# Mutational analysis of a nanobody designed against centromere protein X

Target, centromere protein X from Decapoda (possibly a single domain): MQFSEKLIEEFLRSNLDDKKVRINGDAIKMVAEIARLIVTEGATRAAHQAKTEGADTVTLQHMEKILAQLLLDL

Starting nanobody (VHH, 126 residues): EVQLLESGGGLVQPGGSLRLSCAASGFHFFLYAMSWVRQAPGKGPEWVSGITAIKGNTYYADSVQGRFTISRDNSKNTLYLQMNSLRAEDTAVYYCARHSSLYIHSGGPLESIDSRGQGTLVTVSS

Folding the sequences together gives this model.
Amino acid sequence: MQFSEKLIEEFLRSNLDDKKVRINGDAIKMVAEIARLIVTEGATRAAHQAKTEGADTVTLQHMEKILAQLLLDL
Amino acid sequence: EVQLLESGGGLVQPGGSLRLSCAASGFHFFLYAMSWVRQAPGKGPEWVSGITAIKGNTYYADSVQGRFTISRDNSKNTLYLQMNSLRAEDTAVYYCARHSSLYIHSGGPLESIDSRGQGTLVTVSS
């Protein structure tokens, strides 16, 4: 499962100060791949946190508990 | 398509050294944690060593700690394993393996492997 490349491109363009800067198609694909990998790792860690606590639902609190370490491990 | 091609295996005497290489293609190599896995005749796969994406943190099975060194060269899309002080029990087919993640999870490094090559044979014998 992958993020929409069109959505990624639109997001990147909306954040450029210089509208004349071009965004290479390979760069868009790489951003989409990076995003997928980070989201997947976050989801995996949050699911494990919920399981460790005996929960059957991943909550915001589970996400908050793992977020700092996720960012440091990058 | 993910492709992993191992090389550098061969016949070596106990106490000798070998360096394995793995050429990777078909994916953004630098984004994925990588490992070496070996399989001796008649045995199941054994995780040997791993290296994380980006930061390049290295990890080793107890059986090879201090003798083997994993490394990667992201500019060449190549994974390496330097094997020193080889023993007969190191005899196995060695596989280059990609993890599905930037990181290697301590609970089961084999479980997150999503691709491996055909392997290269290392034989340690007198």
């Amino acid at each position: 499962m992958q993020f929409s490349e069109k959505l990624i491109e639109e997001f990147l363009r909306s954040n450029l100060d210089d509208k004349k800067v071009r965004i290479n198609g390979d760069a868009i694909k790489m951003v989409a791949e990076i995003a997928r990998l980070i989201v997947t790792e976050g989801a995996t860690r949050a699911a494990h946190q919920a399981k460790t606590e005996g929960a059957d639902t991943v909550t915001l609190q589970h996400m908050e508990k793992i977020l700092a370490q996720l960012l440091l491990d990058l | 398509e993910v492709q992993l091609l191992e090389s550098g295996g061969g016949l070596v005497q106990p106490g000798g050294s070998l360096r394995l290489s793995c050429a990777a293609s078909g994916f953004h190599f630098f984004l994925y944690a990588m490992s070496w896995v070996r399989q001796a005749p008649g045995k199941g796969p054994e995780w040997v060593s791993g290296i994380t994406a980006i930061k390049g943190n290295t990890y080793y099975a107890d059986s090879v700690q201090g003798r083997f060194t994993i490394s990667r060269d992201n500019s060449k899309n190549t994974l390496y394993l330097q094997m020193n002080s080889l023993r007969a029990e190191d005899t196995a087919v060695y596989y280059c393996a990609r993890h599905s993640s930037l990181y290697i999870h301590s609970g089961g490094p084999l479980e997150s492997i999503d691709s491996r090559g055909q392997g290269t044979l290392v034989t340690v014998s007198s």

The site comprises a helical stretch of the target from D26 to R45 and its C-terminal residues, L70 to L74. In the binder's CDR1, H28, F30, L31 and Y32 lie along the target's M30 to L37 segment. K55 in CDR2 reaches the target's C-terminus, while S101, L102 and H105 in CDR3 meet target L37 and E41.

All structures and binding changes are computed, and none has been checked by measurement. Numbering is sequential along each chain and follows no antibody scheme. Residues belong to the binder unless assigned to the target. Each variant is built on the current lead, initially the starting design, and its mutations are retained only if it takes over.

Variant 1 combines H to F at position 28, L to V at position 31 and H to P at position 105. H28 and H105 hydrogen-bond to target E33 and E41, respectively, and L31 touches target E33, I34 and L37. The combination is predicted to be binding-neutral. F28 reaches target K29 and L102 reaches target I38, possibly offsetting the hydrogen bonds lost by both histidines and S101.

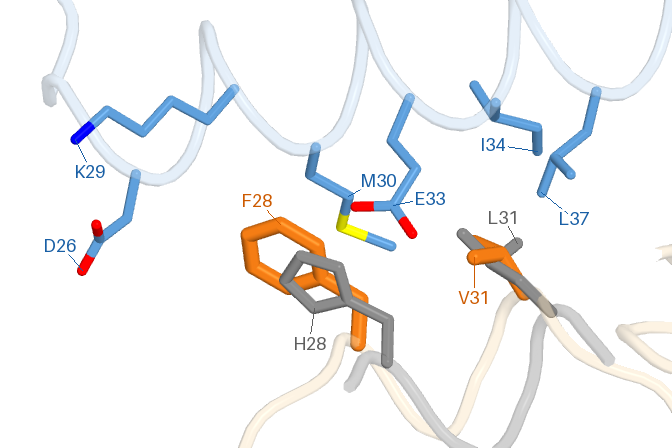
L31V and H28F near target M30, E33 and I34, with old side chains gray, new ones orange and target residues blue. In every panel, a dashed line is a polar contact in that particular model; the text counts only contacts that most of the models share.

Variant 2 changes Y to F at position 32. Y32 hydrogen-bonds to target E33 and R36 and rests against target L37. Predicted affinity decreases relative to the current lead. The complex cannot be modelled reliably, but only a hydroxyl is removed, which suggests that its hydrogen bonds matter.

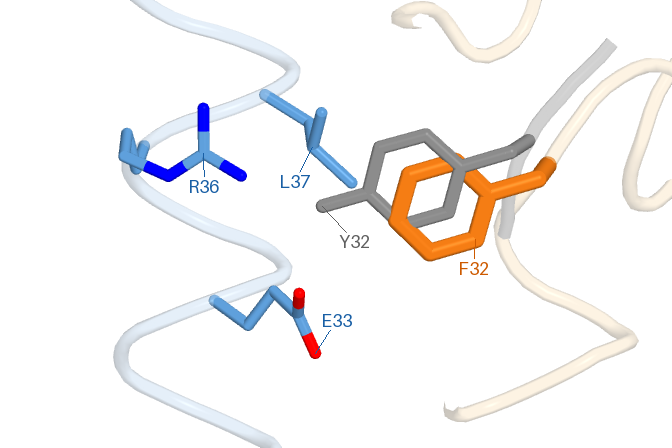
Y32F near target E33, R36 and L37.

Variant 3 pairs H to I at position 28 with Y to M at position 32. Both original residues hydrogen-bond to target E33. These mutations should make modelled binding weaker. The new contacts are uncertain, although neither replacement can donate a side-chain hydrogen bond to that glutamate.

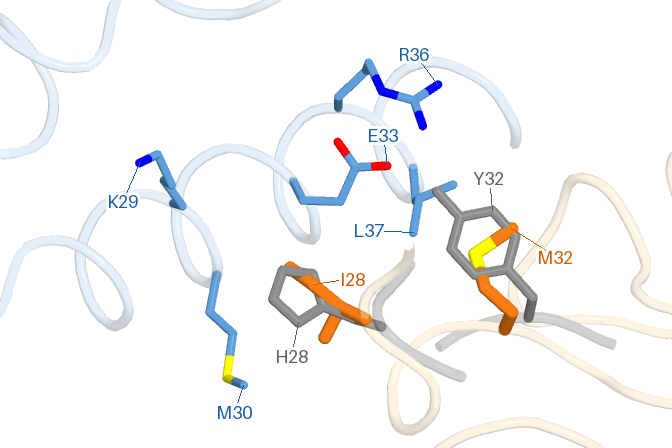
H28I and Y32M near target M30, E33 and R36.

Variant 4 carries F to M at position 30, S to D at position 101 and Y to R at position 103. F30 touches target M30, S101 hydrogen-bonds to target E41, and Y103 grazes target R45. The variant is dropped, as it is predicted to bind worse. Its geometry is unresolved, but D101 may repel target E41, and R103 may repel target R45.

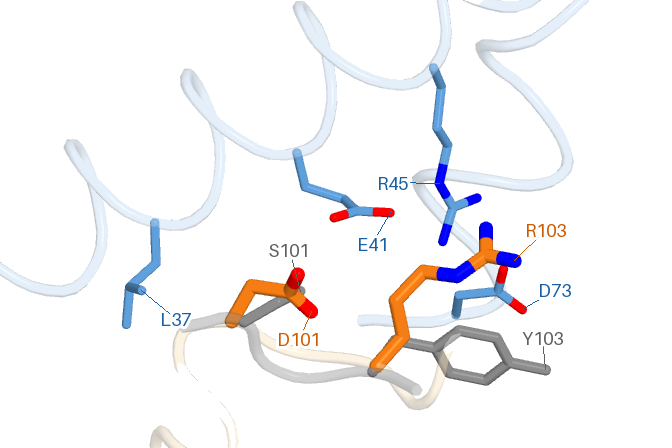
Y103R and S101D near target E41, R45 and D73.

Variant 5 combines H to F at position 28, F to S at position 30 and A to M at position 53. H28 and F30 lie against target M30, while A53 makes no lasting contact. The prediction places it level with the current lead. S30 and M53 only skim the target, but F28 adds target K29 and L31 adds target M30. The ring at position 30 therefore seems dispensable in this setting.

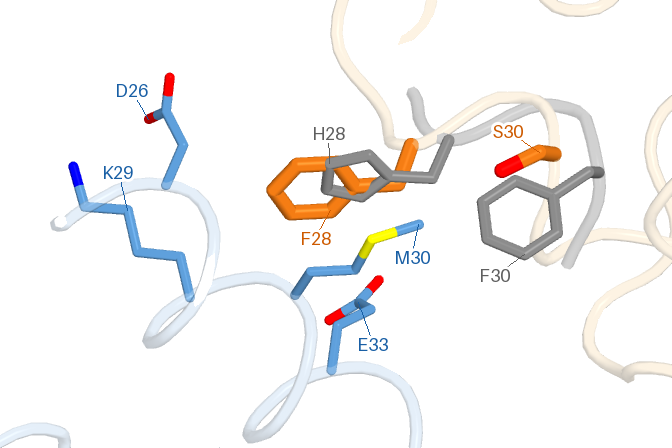
H28F and F30S near target K29, M30 and E33.

Variant 6 pairs L to I at position 102 with Y to D at position 103. L102 contacts target L37, and Y103 brushes target R45. The pair is a predicted loss for binding. No dependable structure emerges; the β-branched isoleucine might fit poorly, or the aspartate might be unfavorable near target E41.

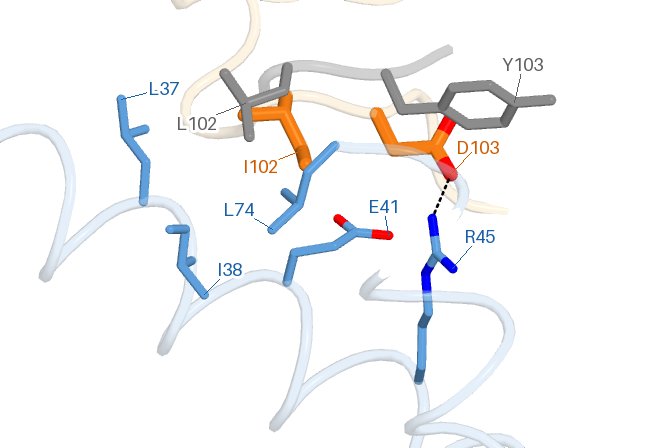
Y103D and L102I near target L37, E41 and R45.

Variant 7 changes L to F at position 102, where leucine touches only target L37. Computed affinity increases, and this variant becomes the current lead. F102 contacts target L37, E41, D73 and L74, and I54 now meets target L74. The larger ring probably helps by bridging the helix and the C-terminus.

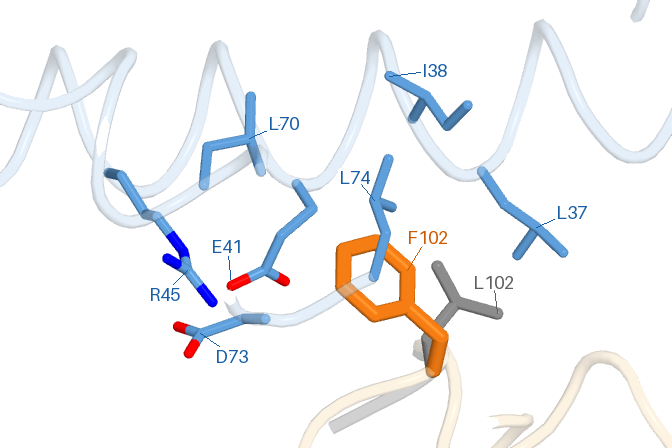
L102F near target L37, E41, D73 and L74.

Variant 8 pairs I to F at position 54 with K to W at position 55. Both original residues touch target L74, and K55 hydrogen-bonds to the backbone of target L72. Binding is expected to be no different. F54 adds target I34, and W55 hydrogen-bonds to the backbone of target L71, L72 and L74. Loss of the bond between S101 and target E41 may cancel these gains.

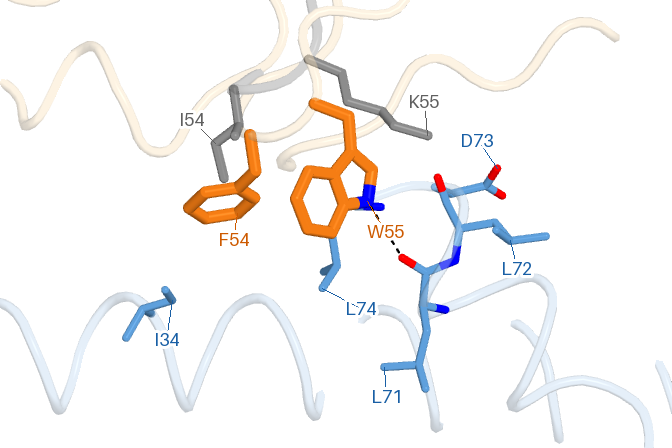
K55W and I54F near target I34, L71, L72 and L74.

Variant 9 carries L to F at position 31, Y to E at position 32 and H to K at position 105. L31 and Y32 contact target E33 and L37, and H105 hydrogen-bonds to target E41. It is predicted to bind far worse and is discarded. The binder's placement is uncertain, but repulsion between E32 and target E33 is a plausible contributor.

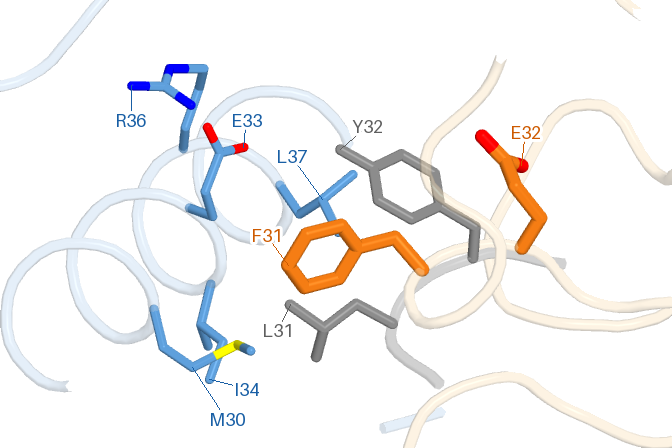
L31F and Y32E near target E33, I34, R36 and L37.

Variant 10 combines H to F at position 28, F to L at position 102 and Y to R at position 103. H28 touches target M30 and E33, F102 bridges the site, and Y103 now rests on target D73. The calculation places it far below the current lead. Its contacts cannot be assigned, though variant 7 points to removal of the F102 ring as one cause.

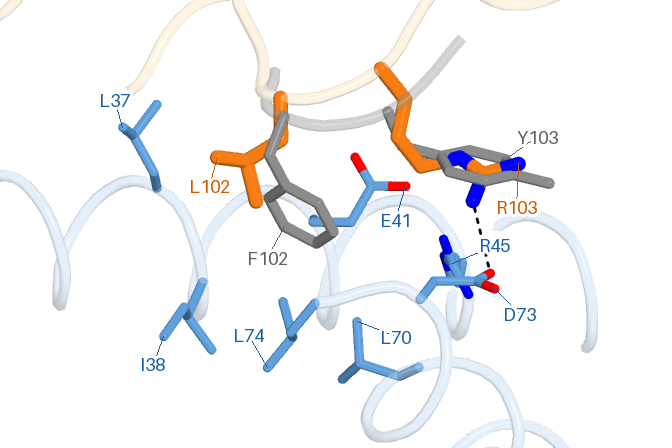
F102L and Y103R near target L37, E41, R45 and D73.

Variant 11 pairs H to F at position 28 with I to F at position 54. H28 hydrogen-bonds to target E33, and I54 touches target L74. The pair is a predicted gain for binding and joins the current lead. F28 covers target K29, M30 and E33, while F54 spans target I34 and L74. Broader nonpolar contact probably outweighs the lost hydrogen bond, although neither mutation is tested alone.

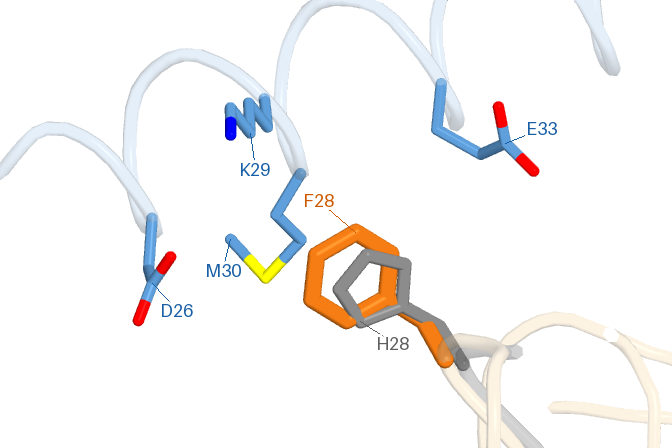
H28F near target K29, M30 and E33.

Variant 12 pairs S to N at position 100 with Y to K at position 103. S100 grazes target L37, and Y103 lies against target D73. Predicted affinity decreases sharply. N100 remains peripheral, while K103 forms a salt bridge with target D73 but approaches target R45. That repulsion, and K55 losing contact with target L74, may contribute.

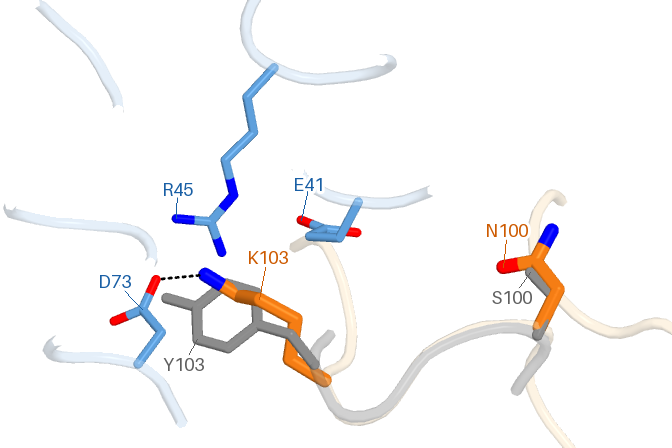
Y103K and S100N near target E41, R45 and D73.

Variant 13 carries F to S at position 30, K to W at position 55 and S to P at position 106. F30 touches target M30, K55 engages target L72 and L74, and S106 has no stable partner. Binding is expected to be tighter, making this the current lead. W55 hydrogen-bonds to the backbone of target L71, L72 and L74, and L31 picks up target M30, although S101 loses its bond to target E41. A fuller grip on the C-terminus may help, but W55 also appears in the neutral variant 8 and cannot be credited alone.

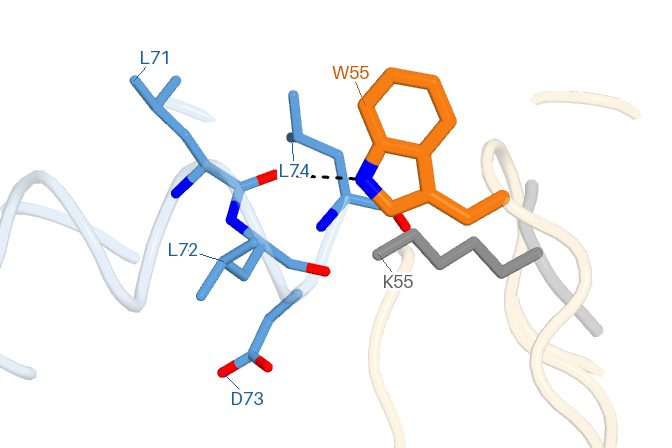
K55W near target L71, L72, D73 and L74.

Variant 14 pairs A to P at position 33 with G to N at position 108. Neither original residue contacts the target consistently. The variant is predicted to bind worse and is set aside. The replacements also stay off the interface. W55 loses its hydrogen bond to target L72, but the contacts offer no clear explanation.

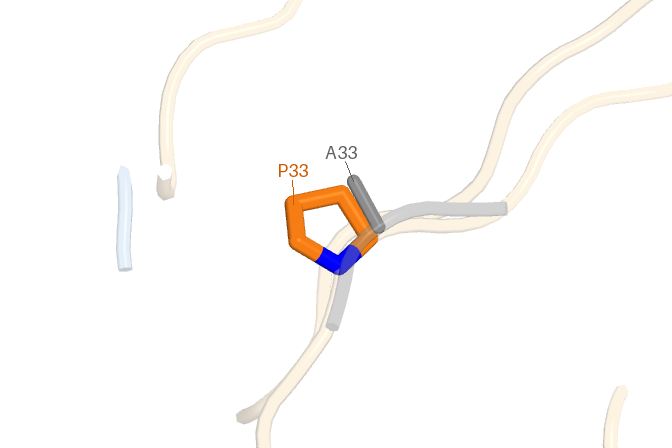
A33P, with no target residue close enough to be drawn.

Variant 15 combines A to P at position 33, H to N at position 99 and Y to K at position 103. Of the original residues, only Y103 has a steady contact, with target D73. The prediction places it above the current lead, which it replaces. K103 only brushes the target, and W55 again loses its bond to target L72, but S101 and the F102 backbone gain hydrogen bonds to target E41. Since P33 and K103 each occur in earlier losses, the benefit may reflect a CDR3 adjustment specific to this combination.

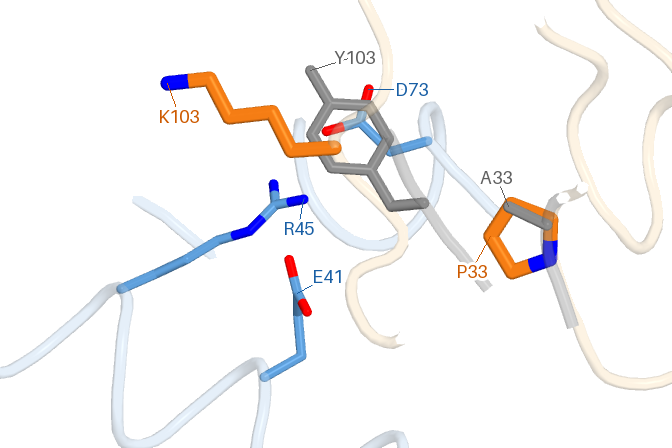
Y103K and A33P near target E41, R45 and D73.

Variant 16 pairs W to K at position 55 with F to L at position 102. W55 holds the target's C-terminal backbone, and F102 touches target L37, I38, E41, D73 and L74. The pair is a large predicted loss for binding. K55 bonds only to target L72, and L102 gives up target L37, D73 and the hydrogen bond to target E41. Both aromatic residues probably serve as anchors.

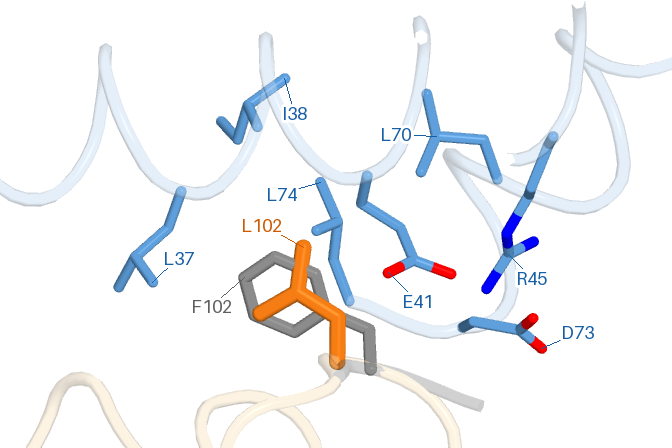
F102L near target L37, I38, E41, D73 and L74.

Variant 17 carries L to W at position 31, W to L at position 55 and F to H at position 102. L31 contacts target M30, E33 and I34, while W55 and F102 both reach target L74. Computed affinity decreases greatly. No reliable arrangement is found; crowding at position 31, a smaller side chain at 55 and a more polar ring at 102 could each contribute.

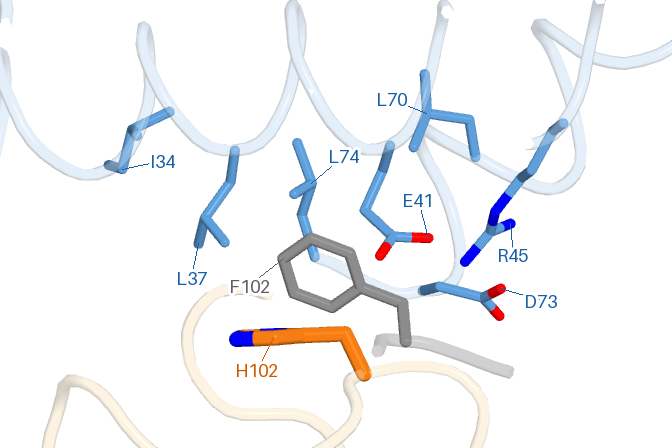
F102H near target L37, E41, D73 and L74.

The best design overall is variant 15, which has a confidently modelled interface and is predicted to bind far better than the starting nanobody. It differs from the start by F28, S30, P33, F54, W55, N99, F102, K103 and P106.

Final sequence: EVQLLESGGGLVQPGGSLRLSCAASGFFFSLYPMSWVRQAPGKGPEWVSGITAFWGNTYYADSVQGRFTISRDNSKNTLYLQMNSLRAEDTAVYYCARNSSFKIHPGGPLESIDSRGQGTLVTVSS

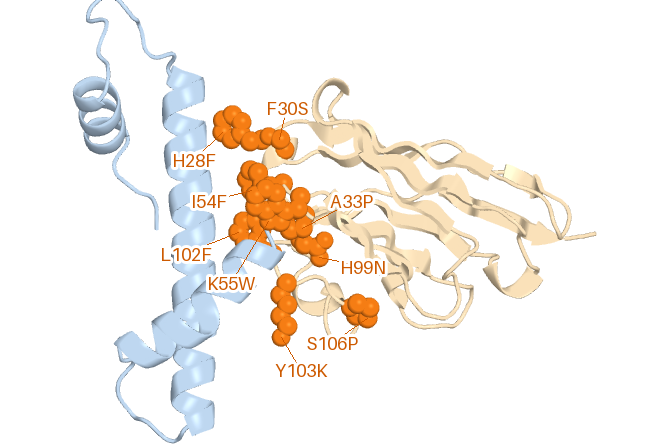
The final complex, with the target pale blue, the binder pale orange and side chains that differ from the start as orange spheres.

For this target, the predictions favor aromatic residues that cover the helix and link it to the C-terminus. Phenylalanine at position 102 has the clearest support, as the only gain from a single mutation. F28 over target M30, F54 between target I34 and L74, and W55 along the target's terminal backbone are supported in combination, with L31 supplying further nonpolar contact. The predictions also favor hydrogen-bond donors facing the target's glutamates: Y32 for target E33, and, less certainly, S101 and the F102 backbone for target E41. They disfavor replacing Y32 or F102, and variants with acidic residues at positions 32, 101 or 103 all fare poorly, though always alongside other mutations. Positive charge at position 103, near target R45, calls for caution, since it accompanies a predicted gain in only one combination.